# Shaping a nanobody against UPF0251 protein DRH17_11965

The target is the bacterial UPF0251 protein DRH17_11965: MVRPQKSRLVKIDPQINYFKPRGVPMIDLEQVQLTVDELEALRLADFLGMSHEEAGKQMGVSRATFGRIIEQARKTVADALIHGKAISVDGGNYKRVDPTANRPFLCDHCQCRWEEPPGTGRPQKCPSCSHQEFHRVGEKG

The starting binder is a nanobody: QVQLQESGGGLVQAGGSLRLSCAASGSIDSDYVWTWYRQAPGKQREWVATMYSDGYLIYASSVEGRFTLSRDNAKNTVYLQMNSLKPEDTAVYYCNLHTRRGNYWGQGTQVTVSS

A model of the two together, with the target as the first chain:
Amino acid sequence: MVRPQKSRLVKIDPQINYFKPRGVPMIDLEQVQLTVDELEALRLADFLGMSHEEAGKQMGVSRATFGRIIEQARKTVADALIHGKAISVDGGNYKRVDPTANRPFLCDHCQCRWEEPPGTGRPQKCPSCSHQEFHRVGEKG
Amino acid sequence: QVQLQESGGGLVQAGGSLRLSCAASGSIDSDYVWTWYRQAPGKQREWVATMYSDGYLIYASSVEGRFTLSRDNAKNTVYLQMNSLKPEDTAVYYCNLHTRRGNYWGQGTQVTVSS
């Protein structure tokens, strides 16, 4: 049994998931895949201007992992722009954050799970054991 | 042709509060992103907080729990309530509005937090 990797948290819900250059017939059009977590990384780092550390926190990944995601995302978009390829947005290992849904957390010390309302910020401590070592987990919206 | 006017900056002692305002003149469409940034002397501009038109709010970890974004839709104005201010919050605060028609910046308002 293959266990899934931790999902990256994304806010973006891409309603438009295909971008193509003008003047290239569809039969001749090459495409690149930009995964949904890669698009989120572009939004956080390049549209909003977050540091890699802050953007990693928003996506529930380390700063180093975020750096890898954004670097791949940038290469993919650059390839499409330079070589006239379409960009198809799909795939990736992610969970979409519903802005109206509560945020789930897991304590690393006592394994307590709890939720916080949207827009309330990071909790100060685990509500069960009062330790500060906990993390946000992926959850369906 | 949107213009942004920040206000509410000033000098305050540590632990104090200020409320910044950013008012947009002109017509803005219903699909927008309001963002506050700040820049201390000699440092790169730092993202502070963002509000999407659907009401979604996100804050930098350094200000979460202390700063609150809100909006008055009738006035096309966004507010940044800054509580429990620290000397490291000292910076020029910039309002940014991104819409389908353009990307607009205010002139900045100085916030100085003395110890």

Residues are numbered sequentially along each chain, not by an antibody scheme. All structures and binding effects here are computed, not measured.

The target site has a hydrophobic patch, including Phe47, Leu48 and Met50, bordered by charged Lys11, Arg43, Glu54 and Lys57. The binder's Val33 in CDR1 and His98 in CDR3 rest on target Phe47, while its framework residues Tyr37, Trp47 and Ser61 cover target Leu48, Met50, Glu54 and Lys57. In CDR2, binder Tyr52, Asp54 and Tyr56 gather around target Lys11.

Each round makes swaps in the template, the best binder so far.

## Round 1

Val33→Tyr enlarges a side chain lying against target Phe47, while Tyr59→Leu trims a CDR2 residue that only grazes target Glu54, Gln58 and Gly119. The result is a predicted gain, and both swaps enter the template.

The binder shifts. Its Tyr33 packs against target Phe47 and Arg43 and hydrogen-bonds to the arginine, while its Tyr52 and Ile58 gain packing on target Arg43 and Gln58, respectively. Binder Leu59 stays peripheral, so the new ring's reach is the likelier cause, though neither swap is tested alone.

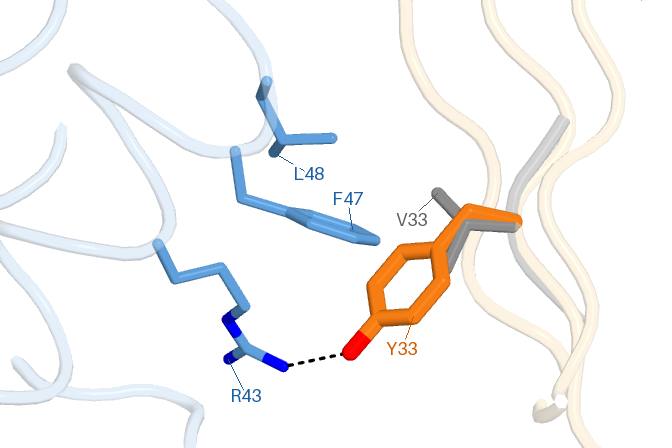
Val33→Tyr beside target Arg43, Phe47 and Leu48, with the old side chain gray and overlaid on the new pose, the new one orange and target residues blue. Here and below, any dashes link polar atoms that lie close in one sampled model; a bond that most other predictions lack is treated as absent in the text.

## Round 2

Tyr52→Trp and Tyr56→Gln replace two rings touching target Lys11; the first also meets target Arg43, the second Val97. A large predicted loss follows, and the template stands.

The binder can no longer be placed reliably, so its contacts offer no explanation. Extra bulk at position 52 or the missing ring at 56 could be responsible.

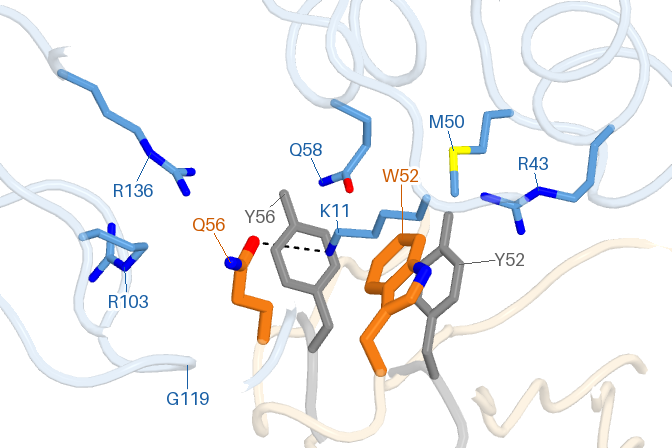
Tyr52→Trp and Tyr56→Gln, with target residues including Lys11 and Arg43.

## Round 3

Tyr56→Leu, Leu57→Arg and Ile58→Glu rewrite a stretch of CDR2. The tyrosine touches target Lys11 and Val97, the leucine target Arg136, and the isoleucine target Gln58. The set is dropped after a large predicted loss.

Binder Glu58 forms salt bridges with target Lys11 and Arg43, binder Leu56 meets target Lys11 and Pro99, and binder Arg57 finds no lasting partner. As the pose moves, the binder's Tyr33 loses target Arg43 and its Thr50 loses target Leu48. The new charge pairs apparently cannot repay the disruption.

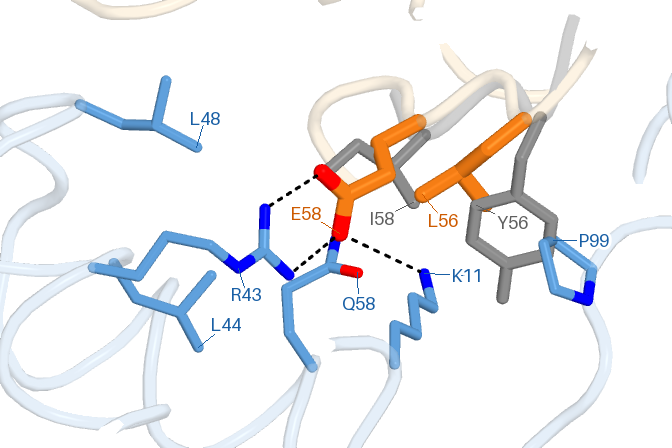
Ile58→Glu and Tyr56→Leu, with target residues including Lys11, Arg43 and Pro99.

## Round 4

Tyr56→Asn and Ile58→Asp alter the packing on target Lys11, Val97 and Gln58, while Leu59→Met changes a residue skimming target Glu54 and Gln58. The predicted loss is large, and none is kept.

Binder Asp58 pairs with target Lys11, but binder Asn56 packs only on target Pro99, and Met59 remains marginal. The binder shifts and gives up packing on target Arg43 and Leu48. Short polar side chains may be poor substitutes for the larger, greasier originals.

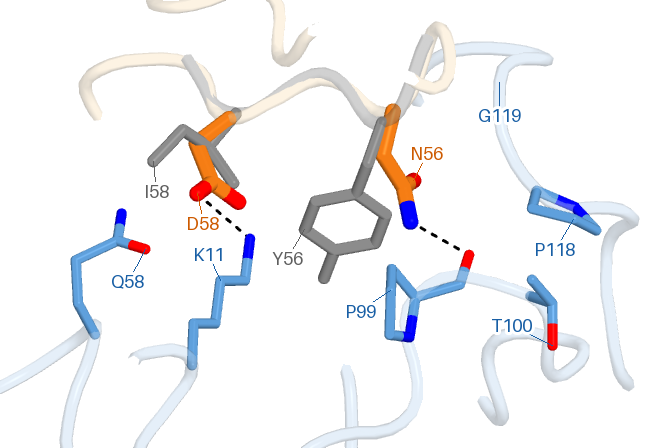
Tyr56→Asn and Ile58→Asp, with target residues including Lys11, Gln58 and Pro99.

## Round 5

Leu57→Tyr puts a ring where leucine leans on target Arg136. Predicted binding is essentially unchanged, so the template keeps leucine.

The tyrosine makes no persistent contact, suggesting that the leucine's packing contributes little.

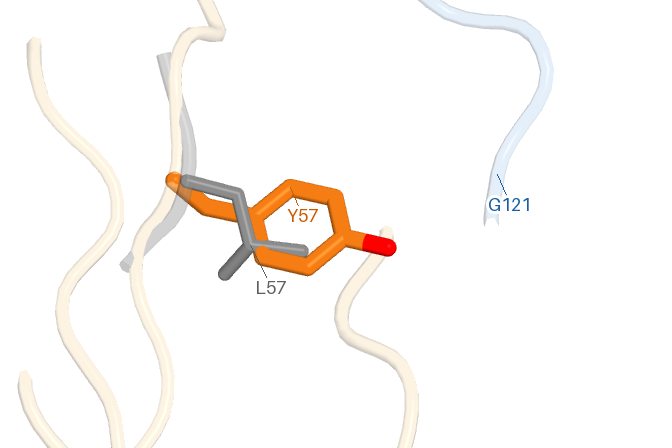
Leu57→Tyr, shown with target Gly121.

## Round 6

Tyr52→Glu replaces a ring lying against target Lys11 and Arg43 with an acid. This brings a predicted gain and becomes the template.

Binder Glu52 still packs on the lysine and now forms salt bridges with both residues. The pose adjusts, with binder Tyr33 taking over from Thr50 against target Leu48. A carboxylate probably suits these two positive charges better than a neutral ring does.

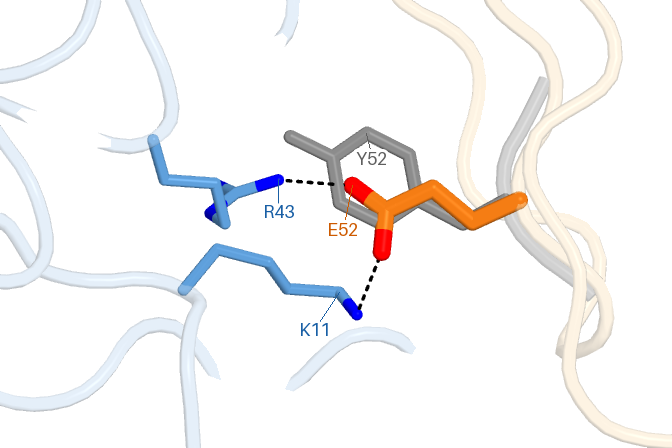
Tyr52→Glu beside target Lys11 and Arg43.

## Round 7

Leu57→Ile and Leu59→Asn change two fringe residues: the first now brushes target Gly119 and Gly121, the second target Glu54, Gln58 and Gly121. Neither gain nor loss is predicted, and the template stays.

Both replacements remain at the edge of contact, which probably explains why their chemistry matters so little.

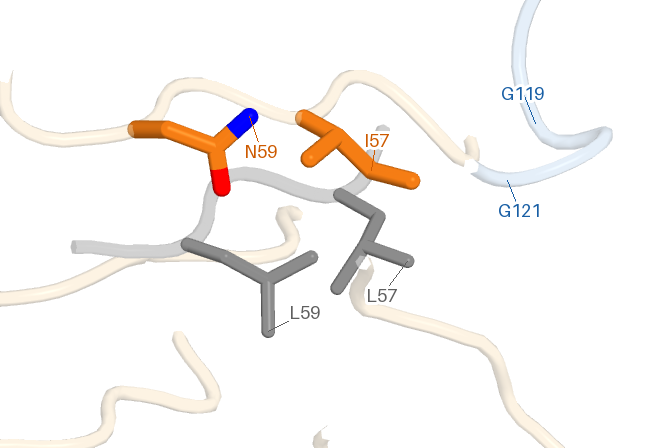
Leu57→Ile and Leu59→Asn, shown with target Gly119 and Gly121.

## Round 8

Tyr33→Trp enlarges the ring on target Phe47 and Leu48. With it come Thr50→Asn and Gly55→Asp, at CDR2 positions that graze target Leu48 and Gly119, respectively. Together they produce a large predicted loss and are discarded.

No dependable pose emerges. Crowding by tryptophan or the loss of glycine's flexibility is plausible, but no single swap can be blamed.

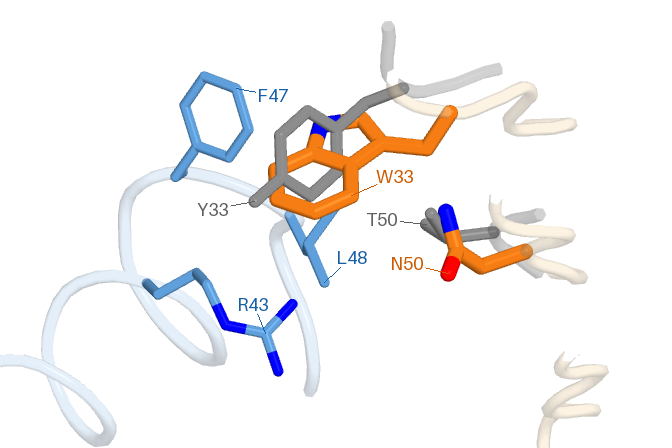
Tyr33→Trp and Thr50→Asn, shown with target Arg43, Phe47 and Leu48.

## Round 9

Leu57→Ile is tried alone, at a residue lightly touching target Gly119 and Gly121. The prediction stays about level, and leucine remains.

Isoleucine holds no stable contact, further evidence that this position lies outside the working interface.

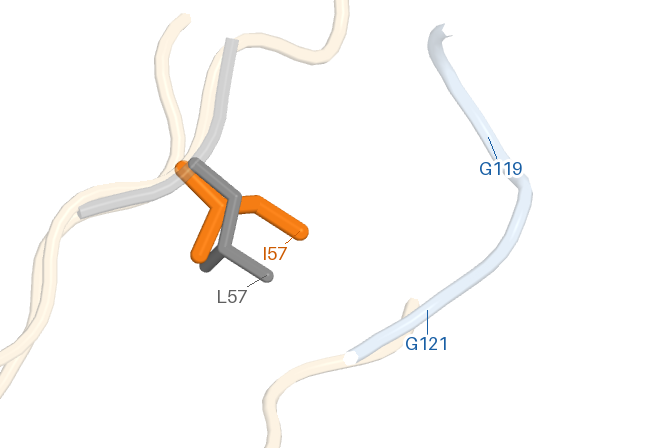
Leu57→Ile, shown with target Gly119 and Gly121.

## Round 10

Tyr56→Asp removes a ring that lies across target Lys11, Val97 and Pro99 and hydrogen-bonds to target Arg136. The outcome is a predicted loss, so tyrosine stays.

Aspartate makes salt bridges with target Lys11 and Arg136 but surrenders the packing. This lone swap suggests that covering the nonpolar surface here is worth more than matching nearby charges.

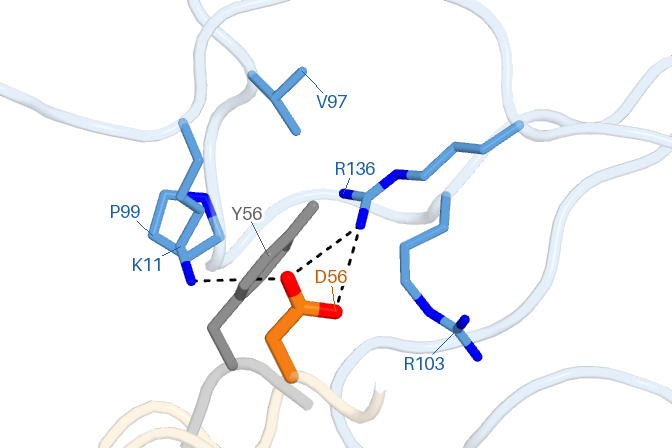
Tyr56→Asp, with target residues including Lys11, Val97, Pro99 and Arg136.

## Round 11

Glu52→Arg reverses the charge paired with target Lys11 and Arg43, and Tyr56→Phe takes the hydroxyl from the residue hydrogen-bonded to target Arg136. A large predicted loss leaves the template in place.

Binder Arg52 scarcely reaches the target, while binder Phe56 retains target Lys11 and Pro99. The pose shifts, breaking binder Asp54's salt bridge and some packing by its Tyr33 and Ile58. Repulsion between like charges is the likeliest cause, although the missing hydroxyl may contribute.

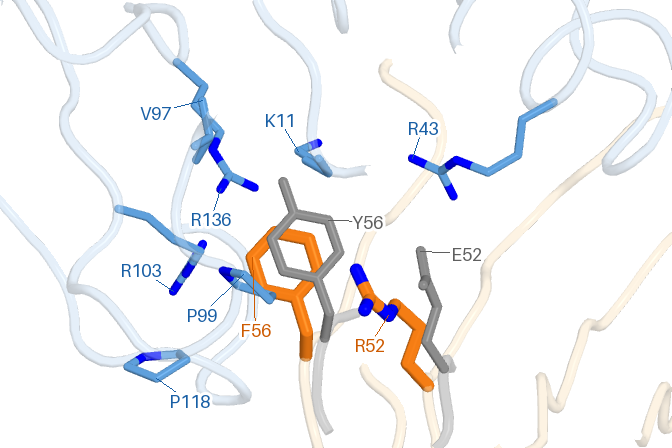
Glu52→Arg and Tyr56→Phe, with target residues including Lys11, Arg43 and Pro99.

## Round 12

Tyr33→Phe alters the ring on target Phe47 and Leu48, Tyr56→Asn removes the one on target Lys11, Val97 and Pro99, and Leu57→Asp adds charge near target Gly119 and Gly121. The predicted loss is large, and nothing carries forward.

In a shifted pose, binder Asp57 pairs with target Arg122, but the binder's Phe33 keeps only target Phe47 and its Asn56 hardly makes contact. A peripheral salt bridge seems insufficient to replace the lost packing.

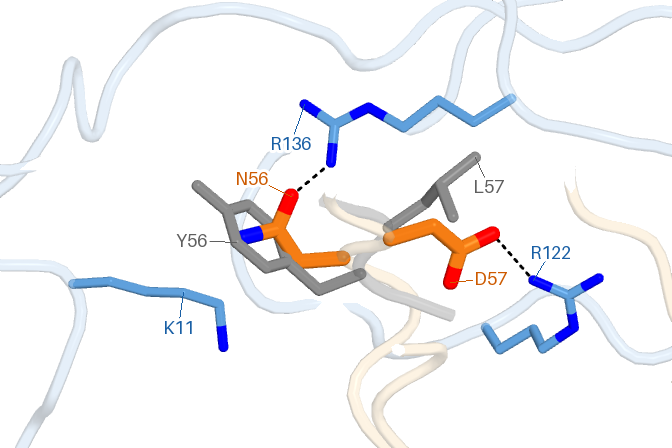
Tyr56→Asn and Leu57→Asp, shown with target Lys11, Arg122 and Arg136.

## Round 13

Asp31→Asn changes a CDR1 residue with no regular partner, Leu57→Ile one that skims target Gly119 and Gly121, and Ile58→Met one resting on target Met50 and Gln58. The combination yields a predicted gain, and all three join the template.

Binder Met58 keeps those contacts and also reaches target Leu44, while the binder's Asn31 and Ile57 stay disengaged. Since Leu57→Ile was neutral alone, methionine's longer, flexible chain is the likely source, though an effect of Asn31 cannot be excluded.

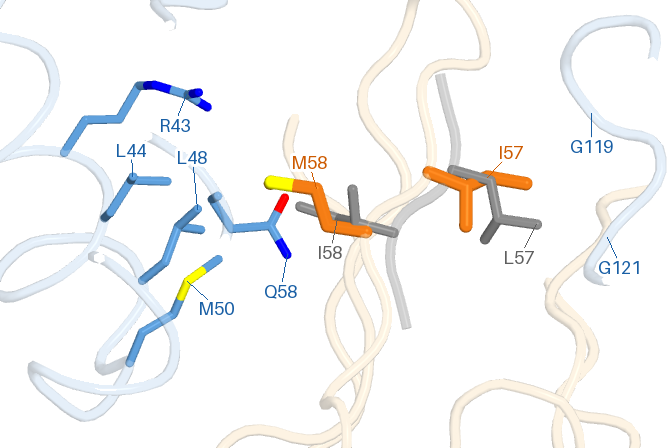
Ile58→Met and Leu57→Ile, with target residues including Leu44, Met50 and Gln58.

## Round 14

Glu52→Thr removes the acid bridging target Lys11 and Arg43, Asp54→Glu lengthens the lysine's other partner, and His98→Tyr changes a ring on target Phe47. With a predicted loss, the swaps are set aside.

Positions 52 and 54 lose their salt bridges, while binder Tyr98 preserves the ring contact. The binder moves and finds new hydrogen bonds, but its Met58 leaves target Leu44 and Met50 for Lys11. The broken charge pairs probably account for much of the cost.

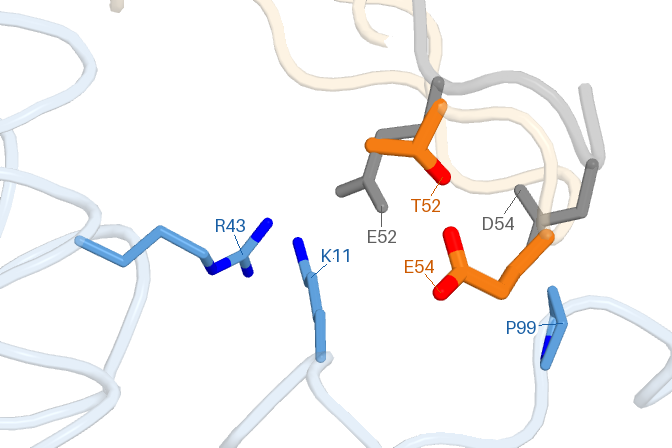
Glu52→Thr and Asp54→Glu, shown with target Lys11, Arg43 and Pro99.

## Round 15

Met58→Tyr places a ring where methionine meets target Leu44, Met50 and Gln58. Predicted binding holds roughly steady, and the template retains methionine.

Tyrosine keeps the same packing partners and adds a hydrogen bond to target Arg43. Filling this space appears to matter more than the extra bond, which may merely replace one with water.

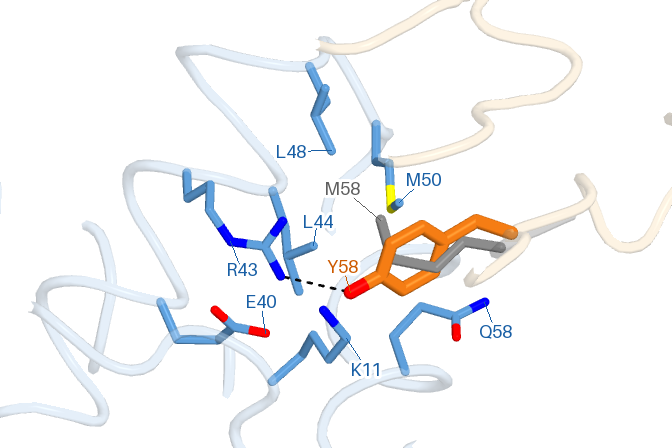
Met58→Tyr, with target residues including Arg43, Leu44, Met50 and Gln58.

## Round 16

Tyr33→Val shrinks the residue now on target Arg43, Phe47 and Leu48. Tyr56→Asp replaces the ring on target Lys11, Val97 and Pro99, and Met58→Leu shortens the chain on target Leu44, Met50 and Gln58. A large predicted loss results, and the template is retained.

The binder's Val33 and Leu58 make only glancing contact, while its Asp56 pairs with target Lys11 but loses Val97. The loss exceeds that of Tyr56→Asp alone on an earlier template, suggesting that reduced reach at 33 or 58 adds to the damage.

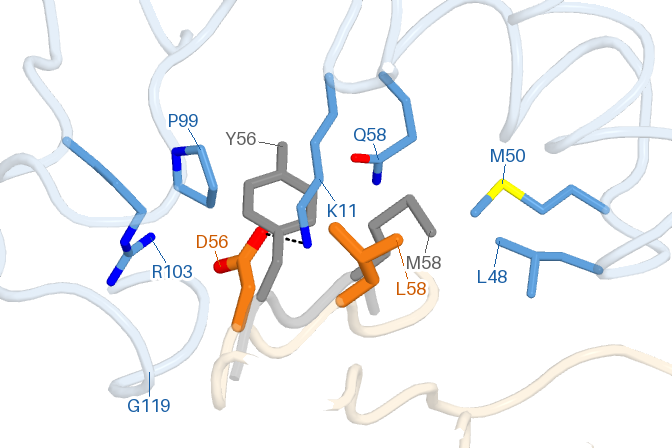
Tyr56→Asp and Met58→Leu, with target residues including Lys11, Met50, Gln58 and Pro99.

## The final design

The best design is the template from round 13: QVQLQESGGGLVQAGGSLRLSCAASGSIDSNYYWTWYRQAPGKQREWVATMESDGYIMLASSVEGRFTLSRDNAKNTVYLQMNSLKPEDTAVYYCNLHTRRGNYWGQGTQVTVSS

It carries Asp31→Asn, Val33→Tyr, Tyr52→Glu, Leu57→Ile, Ile58→Met and Tyr59→Leu. The predicted gain over the start is large, and the interface is modelled with confidence.

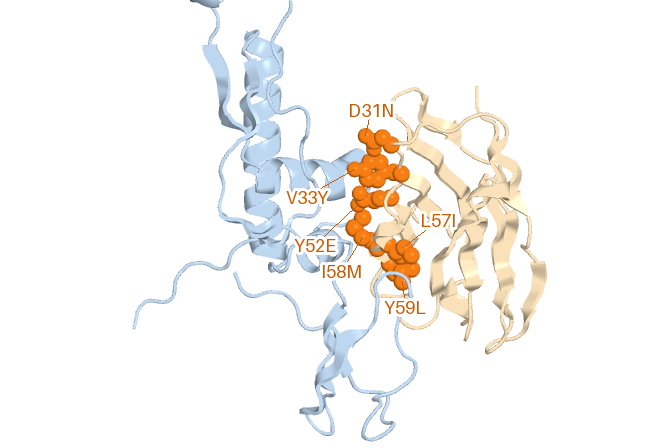
The whole final complex, with the target pale blue, the binder pale orange and side chains that differ from the start as orange spheres.

## What this target wants

The predictions favor binder side chains that reach the target's nonpolar surfaces: tyrosine at 33 against target Arg43, Phe47 and Leu48, tyrosine at 56 across target Lys11, Val97 and Pro99, and methionine or tyrosine at 58 against target Leu44, Met50 and Gln58. They also favor well-placed acids, with binder Glu52 bridging target Lys11 and Arg43 and binder Asp54 sharing the lysine.

The binder's Tyr37, Trp47, Ser61 and His98 complete the modelled interface, though the first three are never varied and the last never alone. Binder positions 57 and 59 appear tolerant.

The predictions argue against positive charge at 52, small polar residues at 56, and combinations that shorten 33 or 58. On this surface, a new salt bridge is expected to help when the surrounding packing largely survives.